# Side-chain swaps in a nanobody designed against a SUKH-3 immunity protein

The target is a SUKH-3 immunity protein from Bacillales: MDKFSKETVRILTESGWYSGRRSDITRTSDFLQSKGYQLFPCVADVISEFGGIKYSFTRPNGDKDSFYINPEEAYGDYYEKEDFEEIEMRVNESLIAIGQARDDNMMMFMSESGKIFGEMGYYLVKFGDDIYEALDTLCLVLPGEEIE

The starting nanobody, numbered sequentially like the target, is: QVQLVESGGGLVQAGGSLRLSCAVSGRTKLINNMGWFRQAPGKEREFVATIDWSDGSTLYADSVKGRFTISRDTAKNMVFLQMNSLKIEDTALYYCAVGHPKNRGLFTDPRFVRYWGQGTQVTVSS

A model of the two together, with the target as the first chain:
Amino acid sequence: MDKFSKETVRILTESGWYSGRRSDITRTSDFLQSKGYQLFPCVADVISEFGGIKYSFTRPNGDKDSFYINPEEAYGDYYEKEDFEEIEMRVNESLIAIGQARDDNMMMFMSESGKIFGEMGYYLVKFGDDIYEALDTLCLVLPGEEIE
Amino acid sequence: QVQLVESGGGLVQAGGSLRLSCAVSGRTKLINNMGWFRQAPGKEREFVATIDWSDGSTLYADSVKGRFTISRDTAKNMVFLQMNSLKIEDTALYYCAVGHPKNRGLFTDPRFVRYWGQGTQVTVSS
Repeated sequence: MDKFSKETVRILTESGWYSGRRSDITRTSDFLQSKGYQLFPCVADVISEFGGIKYSFTRPNGDKDSFYINPEEAYGDYYEKEDFEEIEMRVNESLIAIGQARDDNMMMFMSESGKIFGEMGYYLVKFGDDIYEALDTLCLVLPGEEIE
Repeated sequence: QVQLVESGGGLVQAGGSLRLSCAVSGRTKLINNMGWFRQAPGKEREFVATIDWSDGSTLYADSVKGRFTISRDTAKNMVFLQMNSLKIEDTALYYCAVGHPKNRGLFTDPRFVRYWGQGTQVTVSS
């Protein structure tokens, strides 16, 4: 619990998370391997603890917002590994999509070192140096750090 | 993975018309919202028009509303911009664009465009 703000704990708990949560990652791992990935240990940990978590809300200005962690849903039938090579070059790390953010308008990635990024076209933002910081950023509706 | 090729630009007198075309190739599954932006010399690239690929709904910049019409041919993977009643202020390099899916309103910001064409020049003379 020390890793999250009180509000983030409330949101994640209402969305089905609990401390010590672990889920079977076999289906998601097989899916990512079928897309040509070798799973990062940090991604395996995130899917195990947070896989299937989804939160939707309305911002004070009336805009819809949301995030979810589900690589299968994020990739869908649309995206392949090579679609993100340009942003991998910009952050100089390999990336795996772990979900979507900002009402499904933003792809959400985890790097091999565990950093969390959001990408929408050319716009690229870092949500945190690990999933705990990133979920706090998303739940508290903080802007993140724009990259380049 | 997606390539966009514009055509139909040229020199036209004020009050005239032009029709721009954009052909899309590559991974066409990535076509969700398409649109047109333009850039005049010394100015930033600005939104002109967008069309939702699936339902055909449109959005226009106020400066072109009523004069420009965006349309699409989903069978041929093409988007068009019919430009009528052209003004000298419409002179610009016109770019075809594909944006990240879903929210057409977000597509009006050029930072949220995923793929750009090379542009086609439109020059309106008096």

All structures and effects on binding are computed estimates that remain untested by experiment.

1. Following the swaps of leucine 30 to glutamine and phenylalanine 112 to aspartate, the complex is predicted to be far less stable. In the starting design, the first baseline, Leu30 in the binder's CDR1 loop rests against target Tyr78 and Tyr79, while Phe112 in CDR3 lies on target Met120 and Tyr123. The variant cannot be placed reliably, plausibly because polar groups replace both hydrophobic contacts. The baseline stands.

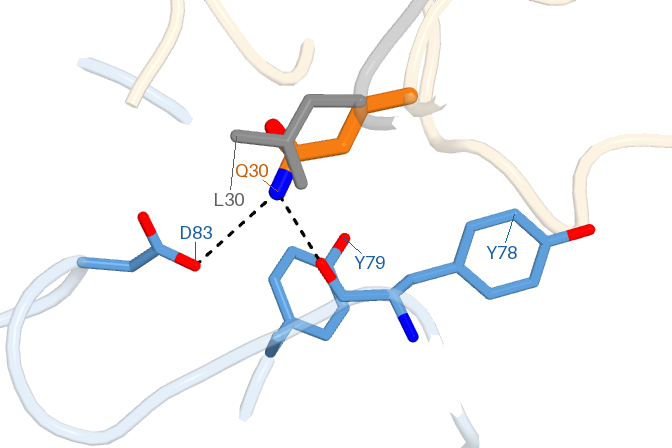
Leucine 30 to glutamine near Tyr78, Tyr79 and Asp83, with the old side chain gray, the new one orange and target residues blue. Throughout, dashed lines are the polar contacts of just the one model drawn; the text counts only contacts that most of the models share.

2. The variant carrying proline 101 to histidine and tyrosine 115 to proline is expected to bind much worse. These CDR3 residues only graze the target, at Asn105 and Asp83 respectively, so lost contacts hardly explain why no clear binding mode emerges. Removing one proline and introducing another may reshape the loop. Neither swap is kept.

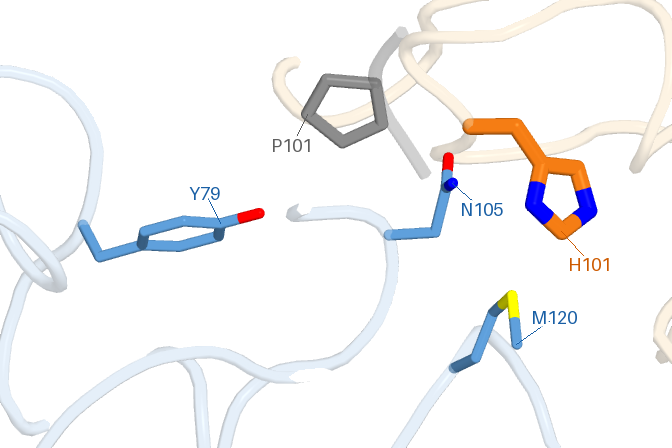
Proline 101 to histidine, with target Tyr79, Asn105 and Met120.

3. Swapping lysine 102 to phenylalanine and leucine 106 to isoleucine, both in CDR3, is predicted to impair binding. Binder Lys102 forms a salt bridge with target Asp104, and binder Leu106 sits against target Asn105. The variant's placement is uncertain. Phenylalanine cannot pair with a carboxylate, and isoleucine branches closer to the backbone, so either could be responsible. Both are dropped.

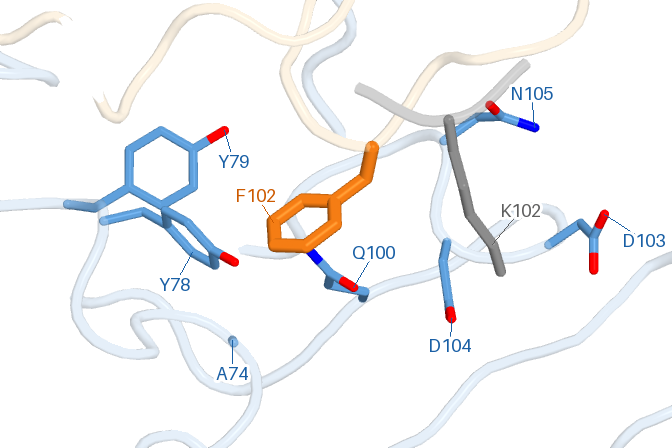
Lysine 102 to phenylalanine, with target Asp103, Asp104 and Asn105.

4. With lysine 29 to glutamate and histidine 100 to phenylalanine, the binder's modelled hold on the target is weaker. Lys29 in CDR1 brushes target Asp77 and Tyr78; His100 in CDR3 hydrogen-bonds to target Tyr79 and lies against it and Asn105. No dependable complex results. Glutamate may be repelled by Asp77, and the larger, nonpolar ring may fit poorly. The baseline is retained.

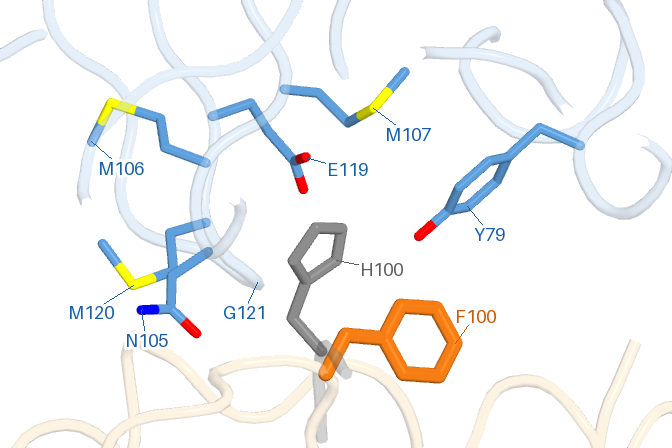
Histidine 100 to phenylalanine, with target Tyr79, Asn105 and Met120.

5. After leucine 106 to isoleucine and arginine 111 to tryptophan, predicted binding is sharply reduced. In CDR3, Arg111 pairs its backbone with target Tyr122 and Tyr123, leans on Tyr123 and forms a salt bridge with Glu146. Tryptophan removes the charge and adds bulk, which may explain the lack of a settled orientation, although isoleucine could again disturb the contact with target Asn105. The variant is discarded.

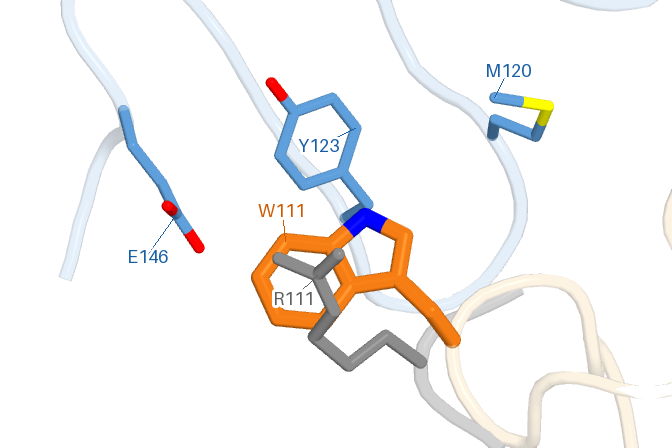
Arginine 111 to tryptophan, overlaid on the baseline pose, with target Met120, Tyr123 and Glu146.

6. In the computational screen, leucine 30 to glycine with phenylalanine 112 to valine is predicted to weaken binding. Glycine leaves no side chain to meet target Tyr78 and Tyr79, and valine offers target Met120 and Tyr123 less surface than a ring does. The binder's position is left unresolved, suggesting that size matters at one or both sites. The baseline remains.

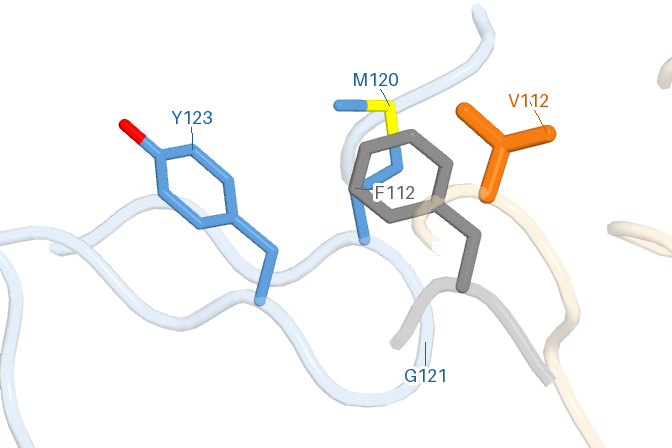
Phenylalanine 112 to valine, with target Met120, Gly121 and Tyr123.

7. Following arginine 27 to leucine and arginine 114 to glutamate, the computed complex is much less stable. Arg27 in CDR1 forms a salt bridge with target Asp83, touches Glu80 and hydrogen-bonds to the Tyr78 backbone. Arg114 in CDR3 pairs with target Glu119. The variant has no credible placement, probably because it gives up both ion pairs and brings a negative charge to an acidic surface. It is set aside.

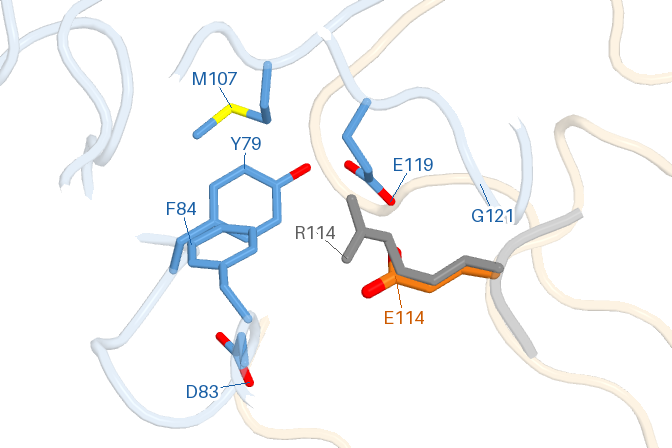
Arginine 114 to glutamate, overlaid on the baseline pose, with target Asp83 and Glu119.

8. The variant with proline 101 to serine and valine 113 to tyrosine is expected to bind worse. Binder Pro101 has only marginal contact with target Asn105, while Val113 in CDR3 bonds backbone to backbone with target Tyr122. The new arrangement is undetermined. Serine may loosen the loop, and tyrosine may suit the backbone pairing less well than valine, which favors extended conformations. Neither is adopted.

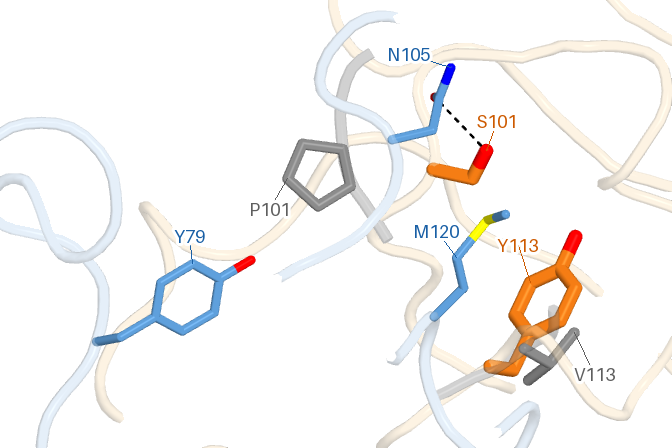
Proline 101 to serine and valine 113 to tyrosine, with target Tyr79, Asn105 and Met120.

9. Swapping asparagine 32 to arginine and histidine 100 to threonine is predicted to improve binding. Asn32 in CDR1 has no persistent contact, whereas arginine reaches target Tyr78 and lies against it. Thr100 gives up histidine's hydrogen bond and only skims target Tyr79 and Gly121. Elsewhere, binder Lys29 gains a hydrogen bond to the target's Asp77 backbone, Leu30 meets target Asp83, and Leu106 meets target Met120. The smaller residue may let the loops settle closer, though the two contributions cannot be separated. This variant becomes the baseline.

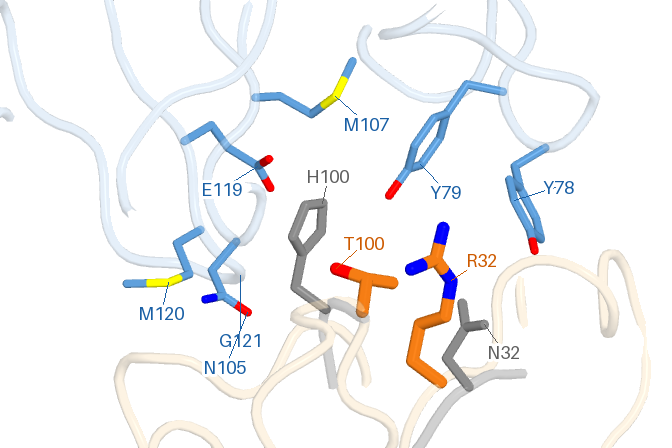
Histidine 100 to threonine and asparagine 32 to arginine, with target Tyr78, Tyr79 and Gly121.

10. With lysine 102 to arginine and proline 110 to glutamate, the binder's predicted hold is stronger. Arg102 keeps lysine's packing and salt bridge with target Asp104 and its backbone bond to Asn105, and adds a hydrogen bond to the target's Asp103 backbone. Arginine's additional donors plausibly suit this acidic loop. Binder position 110 in CDR3 makes no lasting contact before or after, but an indirect effect remains possible. Both swaps enter the baseline.

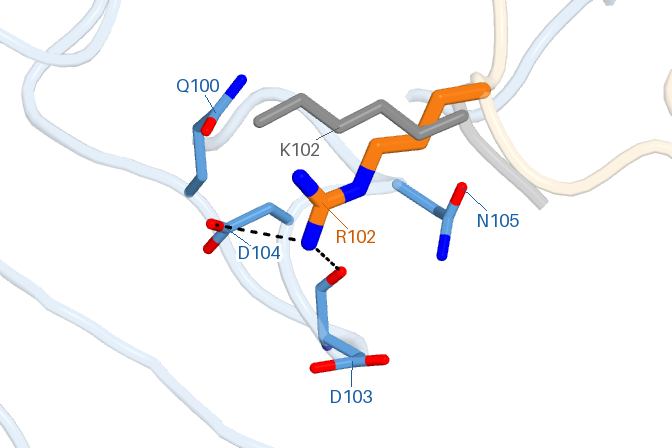
Lysine 102 to arginine, with target Asp103, Asp104 and Asn105.

11. After leucine 30 to alanine and arginine 114 to tyrosine, modelled binding is greatly reduced. In the baseline, binder Leu30 rests on target Tyr79 and Asp83. Arg114 pairs with target Glu119, hydrogen-bonds to the Asp83 backbone and lies over Gly121. The variant finds no well-defined position, presumably because alanine is too short, tyrosine lacks the charge, or both. The baseline is unchanged.

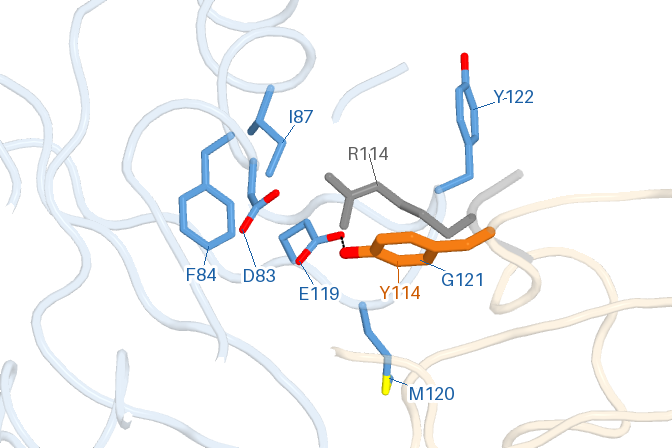
Arginine 114 to tyrosine, with target Asp83, Glu119 and Gly121.

12. The calculations predict that lysine 29 to arginine with phenylalanine 107 to leucine strengthens binding. Binder Lys29 bonds to the target's Asp77 backbone and touches Tyr78. Arg29 concentrates on Tyr78, lying against it and hydrogen-bonding through both side chain and backbone, while binder Arg27 gains packing on target Asp83. Arginine's flat, donor-rich end may suit this loop. Position 107 in CDR3 has no regular target contact with either residue, and its share is unknown. Both swaps are carried forward.

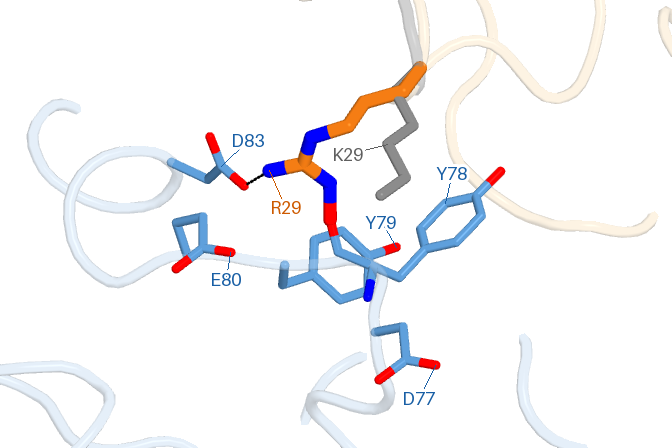
Lysine 29 to arginine, with target Asp77, Tyr78 and Asp83.

13. Following proline 101 to asparagine and valine 113 to tyrosine, the complex is predicted to be far less stable. Binder Pro101 now nestles against target Asn105, Met120 and Gly121; asparagine trades this for hydrogen bonds to Asn105 and Glu119. Tyr113 loses the backbone pairing with target Tyr122. Binder Arg104 and Arg111 gain backbone bonds, but Arg102 loses one and Arg27 no longer packs on target Asp83. The new polar contacts apparently do not make up for the lost fit. The baseline stands.

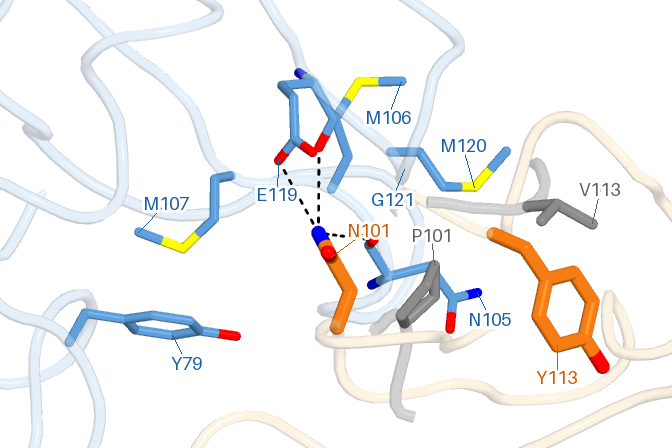
Proline 101 to asparagine and valine 113 to tyrosine, with target Asn105, Glu119, Met120 and Gly121.

14. The variant with leucine 106 to phenylalanine and arginine 114 to lysine is expected to bind about equally. Phe106 covers target Asn105 and Met120 as leucine does, and Lys114 preserves the baseline's salt bridges with target Glu86 and Glu119 and its contact with Gly121. Binder Thr100 gains a hydrogen bond to the Gly121 backbone, while Arg27 loses packing on target Asp83. Charge thus seems to matter more at 114 than arginine's shape. With no clear gain, neither swap is kept.

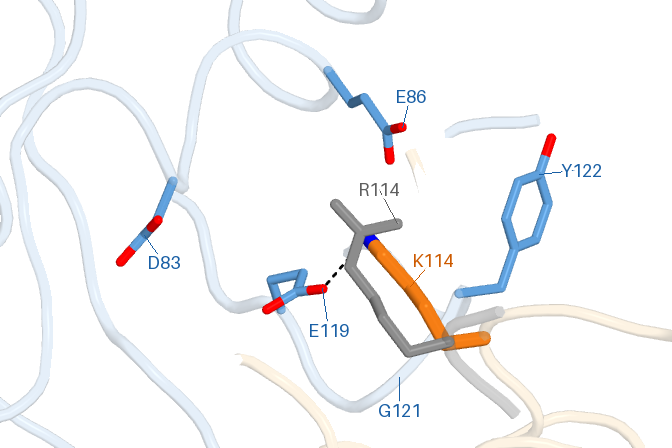
Arginine 114 to lysine, with target Glu86, Glu119 and Gly121.

15. Swapping leucine 30 to serine and arginine 111 to lysine is predicted to impair binding severely. Ser30 leaves target Tyr79 and Asp83 and merely brushes Tyr78. Lys111 keeps the backbone bond to target Tyr123, packs against that residue and adds a bond to Tyr122. The binder shifts, and although Pro101 and Arg114 gain contacts, Arg29 and Arg32 lose hydrogen bonds to target Tyr78. These CDR1 losses point toward serine, without isolating it. The variant is dropped.

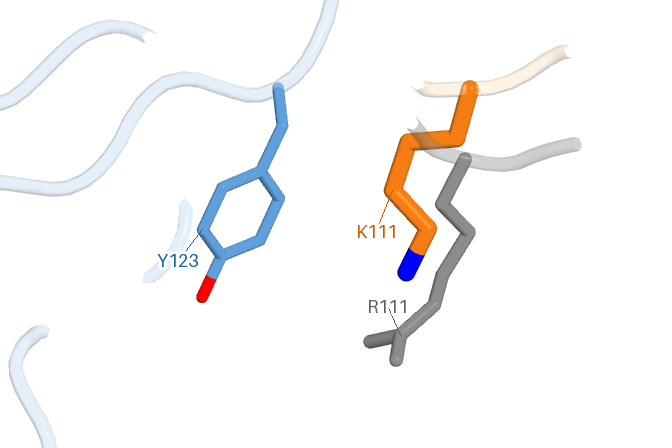
Arginine 111 to lysine, with target Tyr123.

16. With arginine 27 to asparagine and arginine 114 to histidine, the binder's computed hold is much weaker. The arginines form salt bridges with target Asp83 and with Glu86 and Glu119, respectively. Both replacements are shorter and largely uncharged, and the model yields no trustworthy complex. Polarity alone seems insufficient at one or both positions. The baseline is retained.

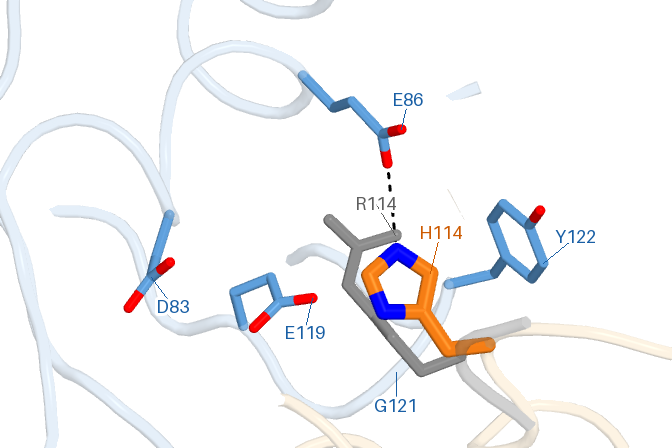
Arginine 114 to histidine, with target Asp83, Glu86 and Glu119.

17. After asparagine 103 to glutamine and valine 113 to leucine, predicted binding falls steeply. Asn103 in CDR3 bonds through its backbone to target Asn105; glutamine instead touches Met120. Leu113 loses the pairing with target Tyr122. The binder moves, bringing Leu30 and Pro101 against target Tyr78 but weakening the attachments of Gln1, Arg27 and Arg29. Even conservative swaps, it appears, can disrupt bonds made by the backbone. Both are discarded.

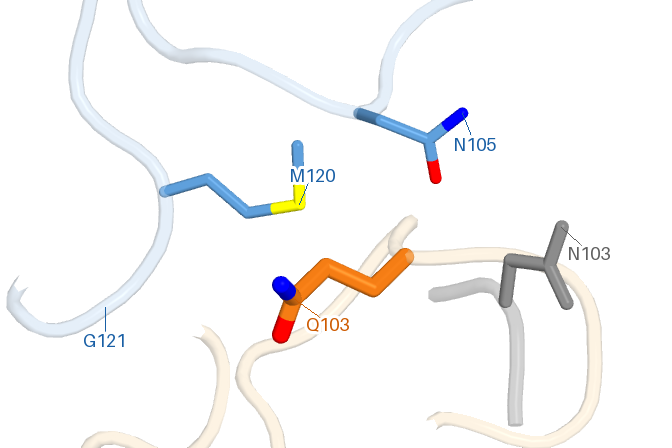
Asparagine 103 to glutamine, with target Asn105, Met120 and Gly121.

18. In the screen, asparagine 103 to aspartate with arginine 114 to phenylalanine is predicted to weaken binding greatly. Phenylalanine cannot maintain the salt bridges with target Glu86 and Glu119. Aspartate places a negative charge where the binder's backbone meets target Asn105, next to Asp104. Either change could explain the absence of a consistent binding mode. The baseline stays.

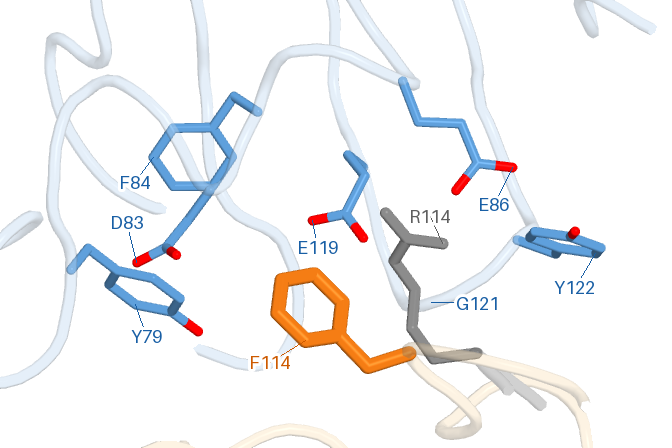
Arginine 114 to phenylalanine, with target Glu86, Glu119 and Gly121.

The best design is variant 12, which is predicted to bind far better than the start and has a confidently modelled interface. It carries Arg29, Arg32, Thr100, Arg102, Leu107 and Glu110: QVQLVESGGGLVQAGGSLRLSCAVSGRTRLIRNMGWFRQAPGKEREFVATIDWSDGSTLYADSVKGRFTISRDTAKNMVFLQMNSLKIEDTALYYCAVGTPRNRGLLTDERFVRYWGQGTQVTVSS

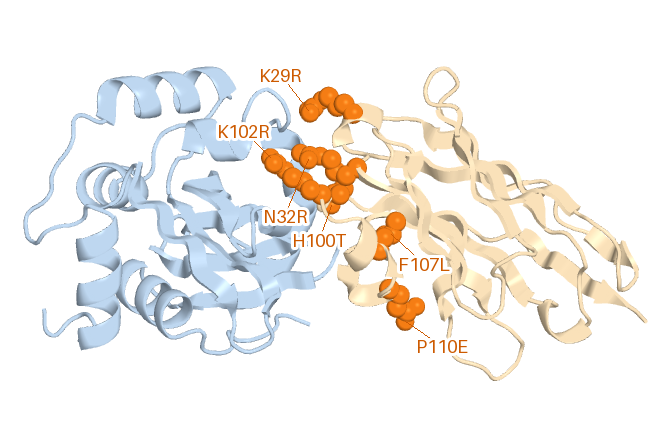
The final complex, with the target pale blue, the binder pale orange and the side chains that differ from the start as orange spheres.

Against this target, the predictions favor positive charge around a few closely fitted hydrophobic contacts, though the paired swaps make each positional preference an inference. In CDR1, they favor arginine at 27 facing target Asp83, arginines at 29 and 32 engaging Tyr78, and leucine at 30 against Tyr79 and Asp83. In CDR3, position 114 appears to need arginine or lysine for target Glu86 and Glu119. Arginine is also favored at 102, although only its backbone bond to target Asn105 persists in the final model.

The rest of CDR3 appears to depend on shape. The models favor threonine at 100, proline at 101, leucine or phenylalanine at 106 and phenylalanine at 112, with the last three positions all meeting target Met120. They also favor keeping Asn103, Arg111 and Val113, whose backbones bond to target Asn105, Tyr123 and Tyr122, respectively. They disfavor removing the charges at 27 and 114, placing acidic residues against the target, shrinking or making polar the side chains at 30 and 112, and replacing Pro101 or Val113.